Q: The target is methylated-DNA--protein-cysteine methyltransferase from Clavispora lusitaniae: MKVYYWYVGSELFEGLAGCDSDGTLVYLSLGQWQFLVDVVKRDFLPVKRNHELLAGHPDKQSDGTKETLALLSEILGNPANIDRIGRKIRLRYIFGTSFQRKVWDTLMTIKMGETLTYSEVAARAGGKKGASRAAGHACGANRIALLVPCHRVVSSAGALTGYRWGIDVKRQLLDTERQAAKKGL

The starting nanobody, numbered sequentially along its chain, is: QVQLQESGGGLVQPGGSLRLSCAASGLTFSRYAFGWFRQAPGKEREFVAMIRVVDGYTDYADSVKGRFTISRDNGKNTVYLQMDSLKPEDTAVYYCAALRIYYVGSYRDPSSYSWGQGTQVTVSS

Folding the sequences together gives this model.
């Protein structure tokens, strides 16, 4: 399967999206664009047998890709829109184990302004007793920022223990979401 | 505010060469793609070339492919258009243009760019 990467962003965030030819989202990272291309190339090494990673060509975007990138721009400009706008974006997992994908599906049920603990996520994903560490590893293995909302998972004490794209970004997202939820946005 | 200053235009004989420069300020250079567009009298502004600063990706109009080369100097926040094998039909005002790289759509579409003032290129018949 061919996966094309595109630069995405807003005044708030820089990111890199990976889509198939029809605009189905398979990858979304946050960070500085100058480093994100090297990161996506490394992230695709484990899946390179079945997936070819290519640079997106702006003049050859499908209509589905244009729609997905526009929706991502809207989300990156205002993360309070993750749930409302994100339901319009088709997603497909190309990474992760069967358990990790169950964790990611569980994460997608967490609404804006809410959080779960790692143990609650593990239990909902069908994990065995003591699977909270494995749920934490699954959150760290997430390759689709925002739309698979691993930023909404916290320790039992409410602490921010890690985020693939930086703890400061996780804090910013949670603060934005809490403020938006209070205002009914 | 994005500010673009073109230079290097002038009068040249057919078959000659010119190098246009575009100095950019009021922006973070790596966050942009830069294009060159041109407008002959009585015609619409047309795409010539673009470069995406962060990775060096380039594209060219078919009419200039193989004759023109776009490049960048990140240290000087400057984009260049090397124009070789110039023809009378290349006569136009050449505009430097800047577009954020997260723009959704064609880099050939003039409607979303921030524009410079233009520099005249005249290729004598």
């Amino acid at each position: 399967m061919k996966v094309y990467y595109w630069y995405v962003g807003s005044e708030l965030f820089e990111g890199l999206a990976g889509c198939d030819s029809d605009g189905t989202l398979v990858y979304l990272s946050l960070g500085q664009w100058q480093f994100l291309v090297d990161v996506v190339k490394r992230d695709f090494l484990p899946v390179k047998r079945n997936h070819e990673l290519l640079a997106g060509h702006p003049d050859k975007q499908s209509d589905g890709t244009k729609e997905t990138l526009a929706l991502l721009s809207e989300i990156l400009g205002n993360p309070a829109n993750i749930d409302r706008i994100g339901r319009k974006i088709r997603l497909r997992y190309i990474f992760g184990t069967s358990f990790q994908r169950k964790v990611w599906d569980t994460l997608m049920t967490i609404k804006m302004g809410e959080t779960l603990t790692y143990s609650e996520v593990a239990a909902r994903a069908g994990g065995k007793k003591g699977a909270s560490r494995a749920a934490g590893h699954a959150c760290g293995a997430n390759r689709i920022a925002l739309l698979v909302p691993c930023h909404r998972v916290v320790s039992s004490a409410g602490a921010l223990t890690g985020y693939r794209w930086g703890i400061d970004v996780k804090r910013q997202l949670l603060d934005t979401e809490r403020q938006a939820a209070k205002k009914g946005l | 505010q994005v500010q673009l200053q073109e230079s290097g235009g002038g009068l040249v004989q057919p078959g000659g060469s010119l190098r246009l420069s575009c100095a950019a300020s009021g922006l973070t250079f790596s966050r942009y793609a830069f294009g060159w567009f041109r407008q002959a009298p009585g015609k619409e502004r047309e795409f010539v070339a673009m470069i995406r600063v962060v990775d060096g990706y380039t594209d060219y109009a078919d009419s200039v492919k193989g004759r023109f080369t776009i490049s960048r100097d990140n240290g000087k926040n400057t984009v260049y258009l090397q124009m070789d094998s110039l023809k009378p039909e290349d006569t136009a005002v050449y505009y430097c243009a800047a577009l954020r790289i997260y723009y959704v759509g064609s880099y050939r579409d003039p409607s979303s760019y921030s524009w410079g003032q233009g520099t005249q290129v005249t290729v004598s018949s």

A: All structures and outcomes here are computed predictions, unconfirmed by experiment.

Q: What do the binder mutations R31K and I101R do?

A: R31 forms a salt bridge with target E14 and touches W33; I101 rests against target Y7 and W33. The pair is predicted to be very damaging. No reliable pose emerges, perhaps because arginine brings charge onto an aromatic patch.

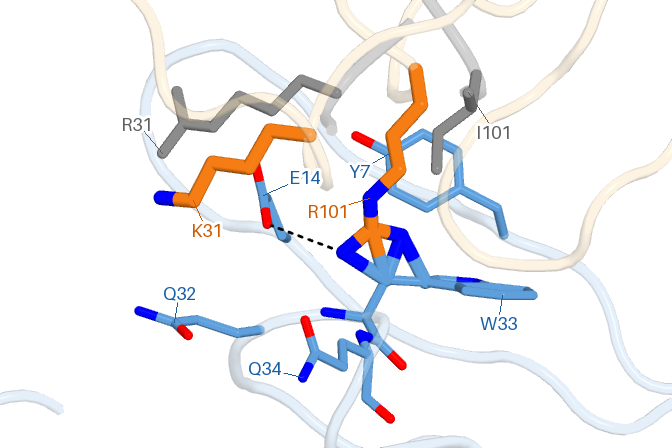
I101R and R31K near target Y7, E14 and W33, with old side chains gray, new ones orange and target residues blue. Each close-up shows one of several predicted models, with close polar atoms joined by dashes; the description keeps to bonds found in a majority of the models.

Q: What about V54L with D59L?

A: V54 contacts target Y7, W33 and Q34, while binder D59 lies near the target's own D59. The modelled interaction gets stronger, and this becomes the reference, the design that later trials build on. L54 keeps those partners and L59 grazes target P58 and D59. Removing repulsion between two acids plausibly helps.

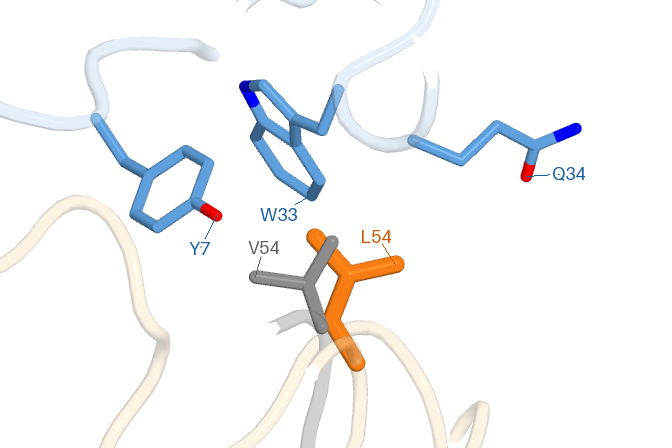
V54L beside target Y7, W33 and Q34.

Q: And D55M with Y102H?

A: D55 hydrogen-bonds to target Y7; Y102 lies against target V8, G9, S10 and W33 and hydrogen-bonds to E11. A much weaker binder is expected. Its placement is uncertain, possibly because both hydrogen bonds suffer.

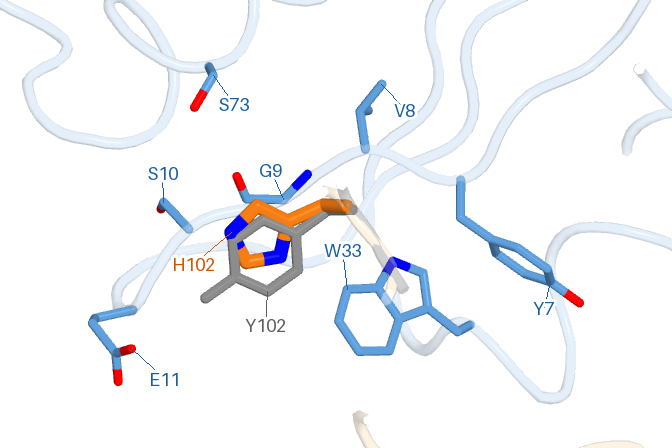
Y102H overlaid on the reference pose, near target V8, E11 and W33.

Q: How do L54V and V104P fare?

A: L54 touches target Y7, W33 and Q34, and V104 meets the target helix at K66, L69 and A70. The pair is predicted to be tolerated, leaving the reference unchanged. V54 keeps its partners and P104 retains only A70; a new hydrogen bond from binder S106 to target D59 may compensate.

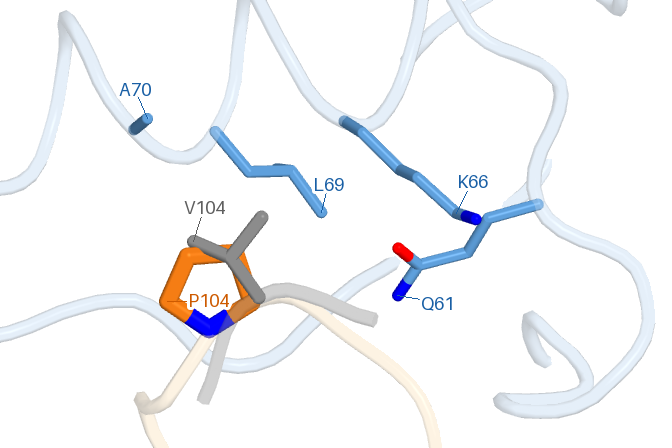
V104P beside target K66, L69 and A70.

Q: What happens with I101L and R108Y?

A: I101 contacts target Y7 and W33, and R108 makes a salt bridge with target D59. The modelled interaction gets far weaker, with no dependable pose. Either the altered branching or the lost charge could be responsible.

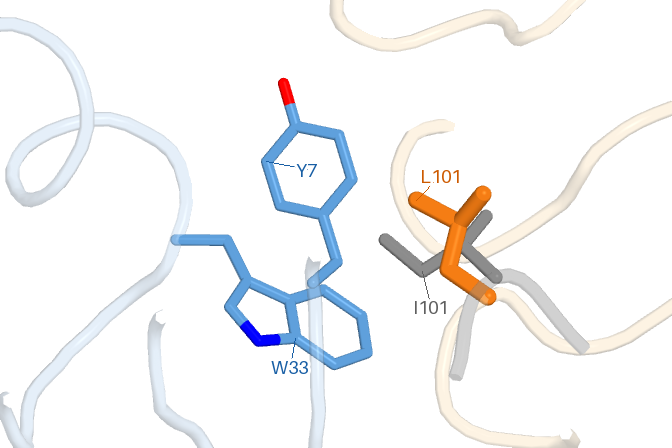
I101L beside target Y7 and W33.

Q: And R31K with Y102P?

A: R31 engages target E14, W33 and the S10 backbone; Y102 spans target V8 through E11 and W33. This is predicted to be highly damaging. No clear pose results, and proline's lack of an aromatic ring and hydroxyl may contribute.

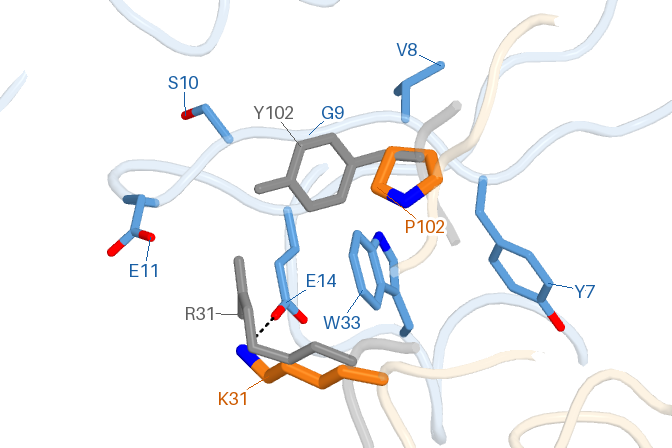
Y102P and R31K near target E11, E14 and W33.

Q: What comes of R52N with V104G?

A: R52 leans on target Y7, and V104 on target K66, L69 and A70. The variant is expected to be a far weaker binder. It finds no convincing placement, perhaps because both shorter residues offer less packing surface.

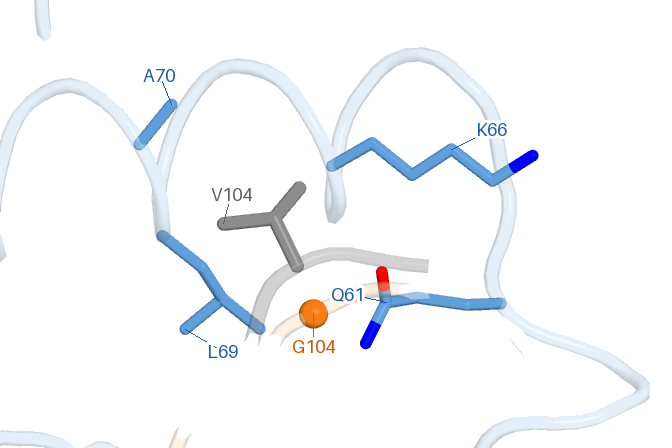
V104G facing target K66, L69 and A70.

Q: How about L54R with Y107L?

A: L54 sits against target Y7, W33 and Q34, and Y107 against target P58. The modelled interaction weakens sharply, leaving the pose unresolved. Arginine may suit that largely aromatic patch poorly, though its effect is not isolated.

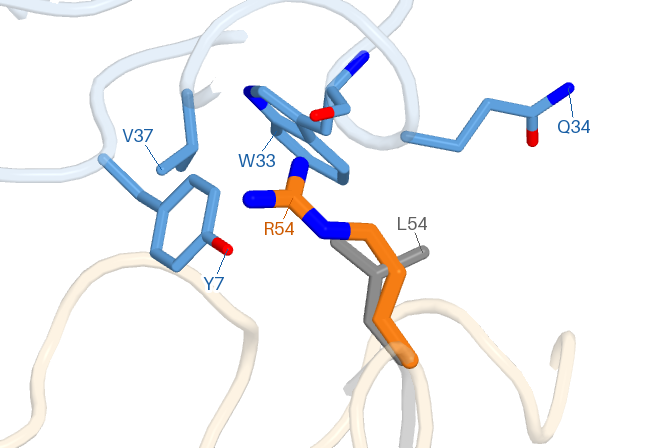
L54R overlaid on the reference pose, near target Y7, W33 and Q34.

Q: And R108Y with S112Y?

A: R108 pairs with target D59, while S112 has no consistent contact. The mutations are predicted to be very damaging, with no trustworthy pose. Both trials containing R108Y fare badly, suggesting that the salt bridge matters.

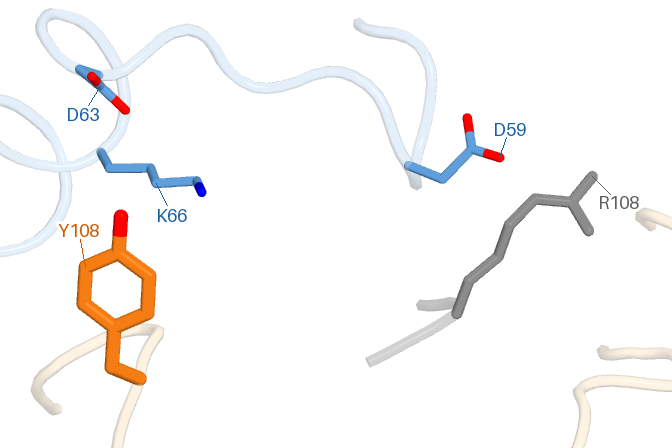
R108Y overlaid on the reference pose, near target D59, D63 and K66.

Q: What if L54V accompanies Y103M?

A: L54 contacts target Y7, W33 and Q34; Y103 hydrogen-bonds to the backbone of target P58. A weaker binder is expected. V54 keeps its partners, but M103 makes no lasting contact. Since L54V is tolerated in another pairing, losing the tyrosine seems the likelier cause.

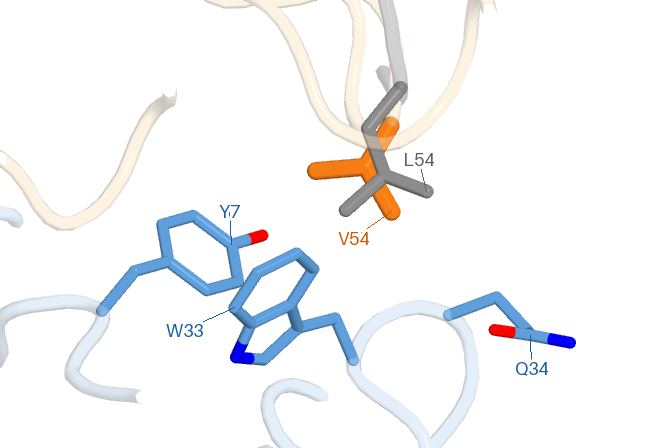
L54V beside target Y7, W33 and Q34.

Q: What do R52L and L54I do?

A: Both old residues touch target Y7, and L54 also reaches W33 and Q34. The pair is predicted to be advantageous and becomes the reference. I54 keeps only Y7, while binder L52 and M50 meet target P58. Binder D55 switches its hydrogen bond to target H57, and binder R100 loses its salt bridge to target E11. Nonpolar packing around P58 may outweigh the losses.

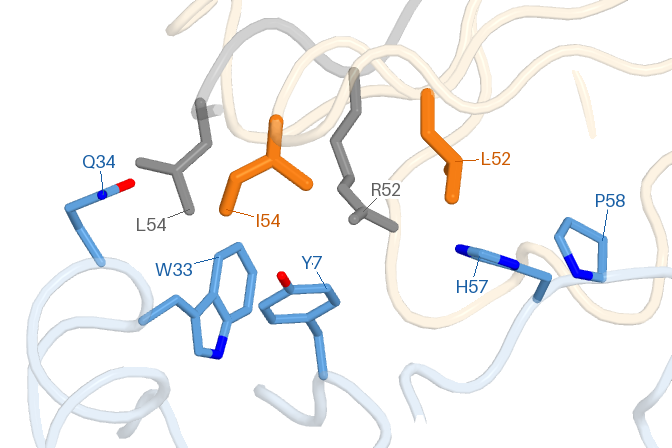
L54I and R52L near target Y7, W33 and P58.

Q: And Y57I with I101L?

A: Y57 covers target H57, P58 and D59, hydrogen-bonding to the last; I101 contacts target Y7 and W33. The modelled interaction gets much weaker. The pose shifts, I57 loses target D59, and L101 merely brushes Y7, so poorer fit at either site could explain it.

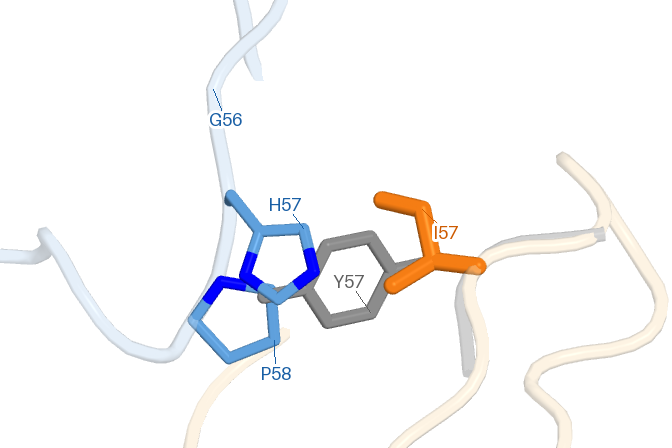
Y57I near target H57 and P58, with the old binder overlaid on the new pose.

Q: How do F34L and I54P fare?

A: Binder F34 has no regular target contact, and I54 touches target Y7. The combination is predicted to be severely damaging. No reliable pose remains; proline might distort the loop, or L34 might disturb the nanobody's core.

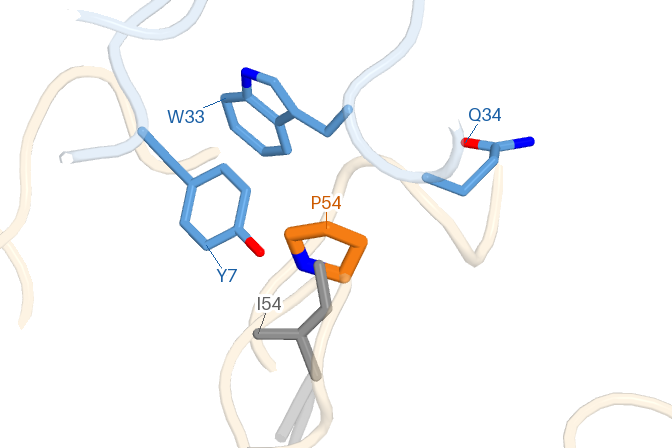
I54P beside target Y7, W33 and Q34.

Q: What about I101V with Y107L?

A: I101 rests on target Y7 and W33, and Y107 on target P58. This is expected to be a much weaker binder. L107 still meets P58, but V101 only skims W33, suggesting that valine is too small here.

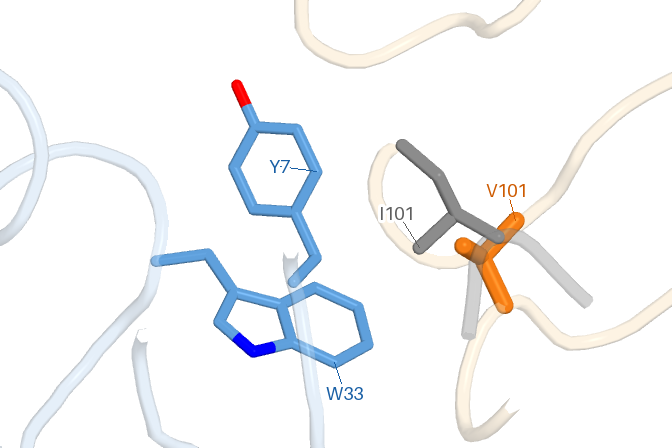
I101V facing target Y7 and W33.

Q: And D55S with L59I?

A: D55 hydrogen-bonds to target H57, and L59 contacts target P58 and D59. The modelled interaction weakens greatly, without a settled pose. Serine may be too short for that bond, or isoleucine may fit badly.

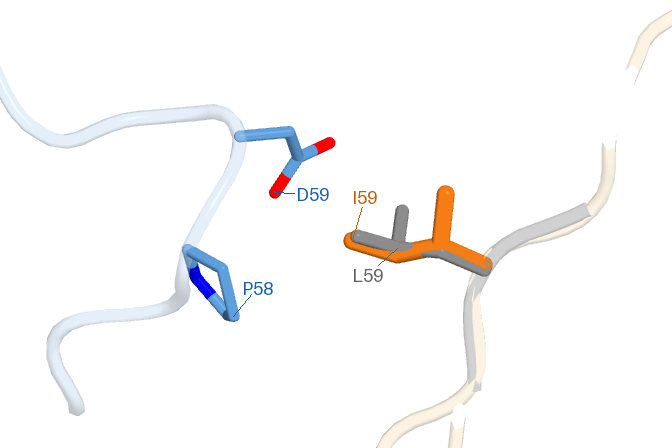
L59I overlaid on the reference pose, near target P58 and D59.

Q: What happens with Y57I and V104P?

A: Y57 lies along target H57, P58 and D59, and V104 now touches P58. Together they are predicted to be very damaging, and the placement is unclear. Y57I appears in two poor variants and is suspect, although V104P may matter more in this reference.

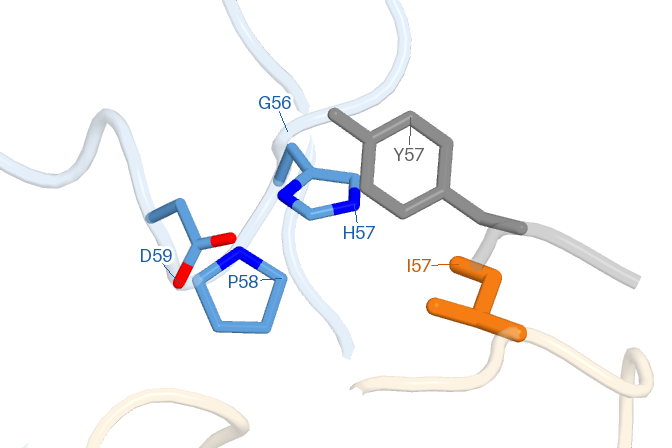
Y57I beside target H57, P58 and D59.

Q: What about I54L, Y57R and G105F together?

A: I54 touches target Y7, Y57 covers target H57 through D59, and G105 grazes target P58, Q61 and K66. A stronger binder is expected, and it becomes the reference. In a shifted pose, L54 regains target W33 and Q34, while R57 contacts target A55 and hydrogen-bonds to the G56 backbone. F105 lies against target K66, L69 and A70, its backbone bonding to Q61. Covering that helix with a nonpolar ring plausibly helps, but no single mutation can take the credit.

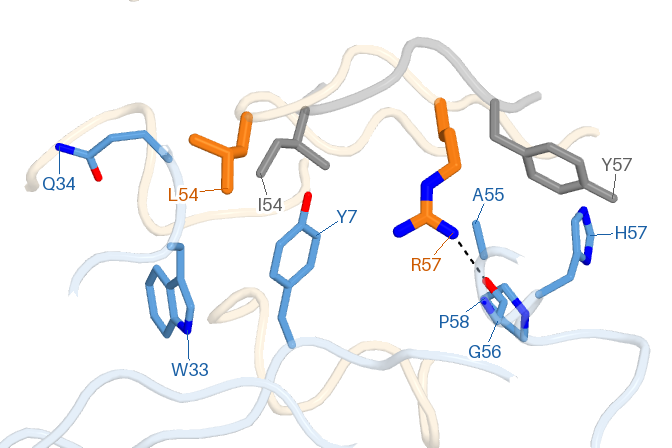
Y57R and I54L near target Y7, W33, A55 and G56.

Q: And R31Y with D55K?

A: R31 engages target S10, E14 and W33, and D55 hydrogen-bonds to target Y7. The pair is predicted to be tolerated, so the reference stays. In a different pose, Y31 has no stable contact, while K55 touches target E14 and bonds to the E11 backbone, possibly offsetting the losses.

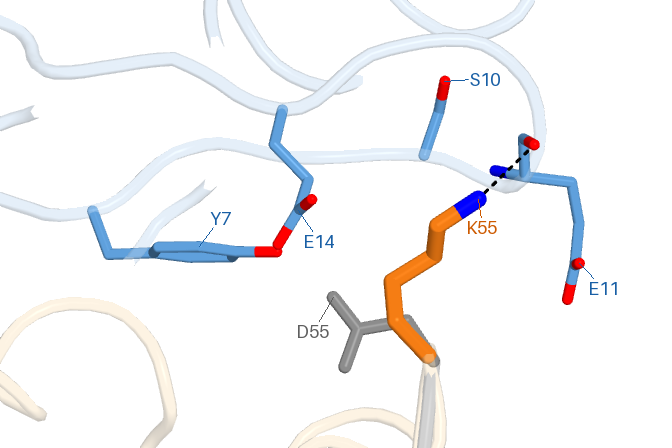
D55K near target Y7, E11 and E14, with the old binder overlaid on the new pose.

Q: Which design comes out best overall?

A: The one carrying R52L, V54L, Y57R, D59L and G105F, expected to be a far stronger binder than the start: QVQLQESGGGLVQPGGSLRLSCAASGLTFSRYAFGWFRQAPGKEREFVAMILVLDGRTLYADSVKGRFTISRDNGKNTVYLQMDSLKPEDTAVYYCAALRIYYVFSYRDPSSYSWGQGTQVTVSS

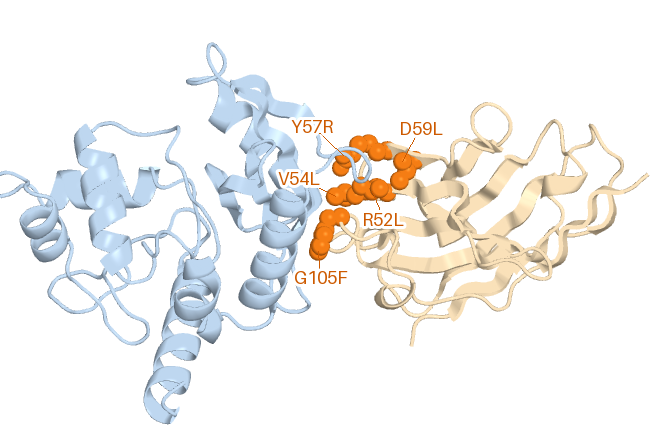
The final complex, with the target pale blue, the binder pale orange and side chains that differ from the start as orange spheres.

Q: What does this target want from a binder?

A: The predictions favor nonpolar packing on target Y7 and W33, supplied by binder L54 and I101, with L52 also on Y7. They favor aromatic rings at binder 102, along target V8 through E11, and at 105, against the target helix. Around target P58 and D59, they prefer leucine to an acid at binder 59, tyrosines at 103 and 107, and a positive R108. Binder R31, D55 and R57 add polar contacts, though the first two can be replaced together.

Because mutations come in groups, the cautions are inferences: avoid replacing binder I101, even with leucine or valine, removing Y102 or R108, or placing arginine or proline at 54, isoleucine at 57 or glycine at 104.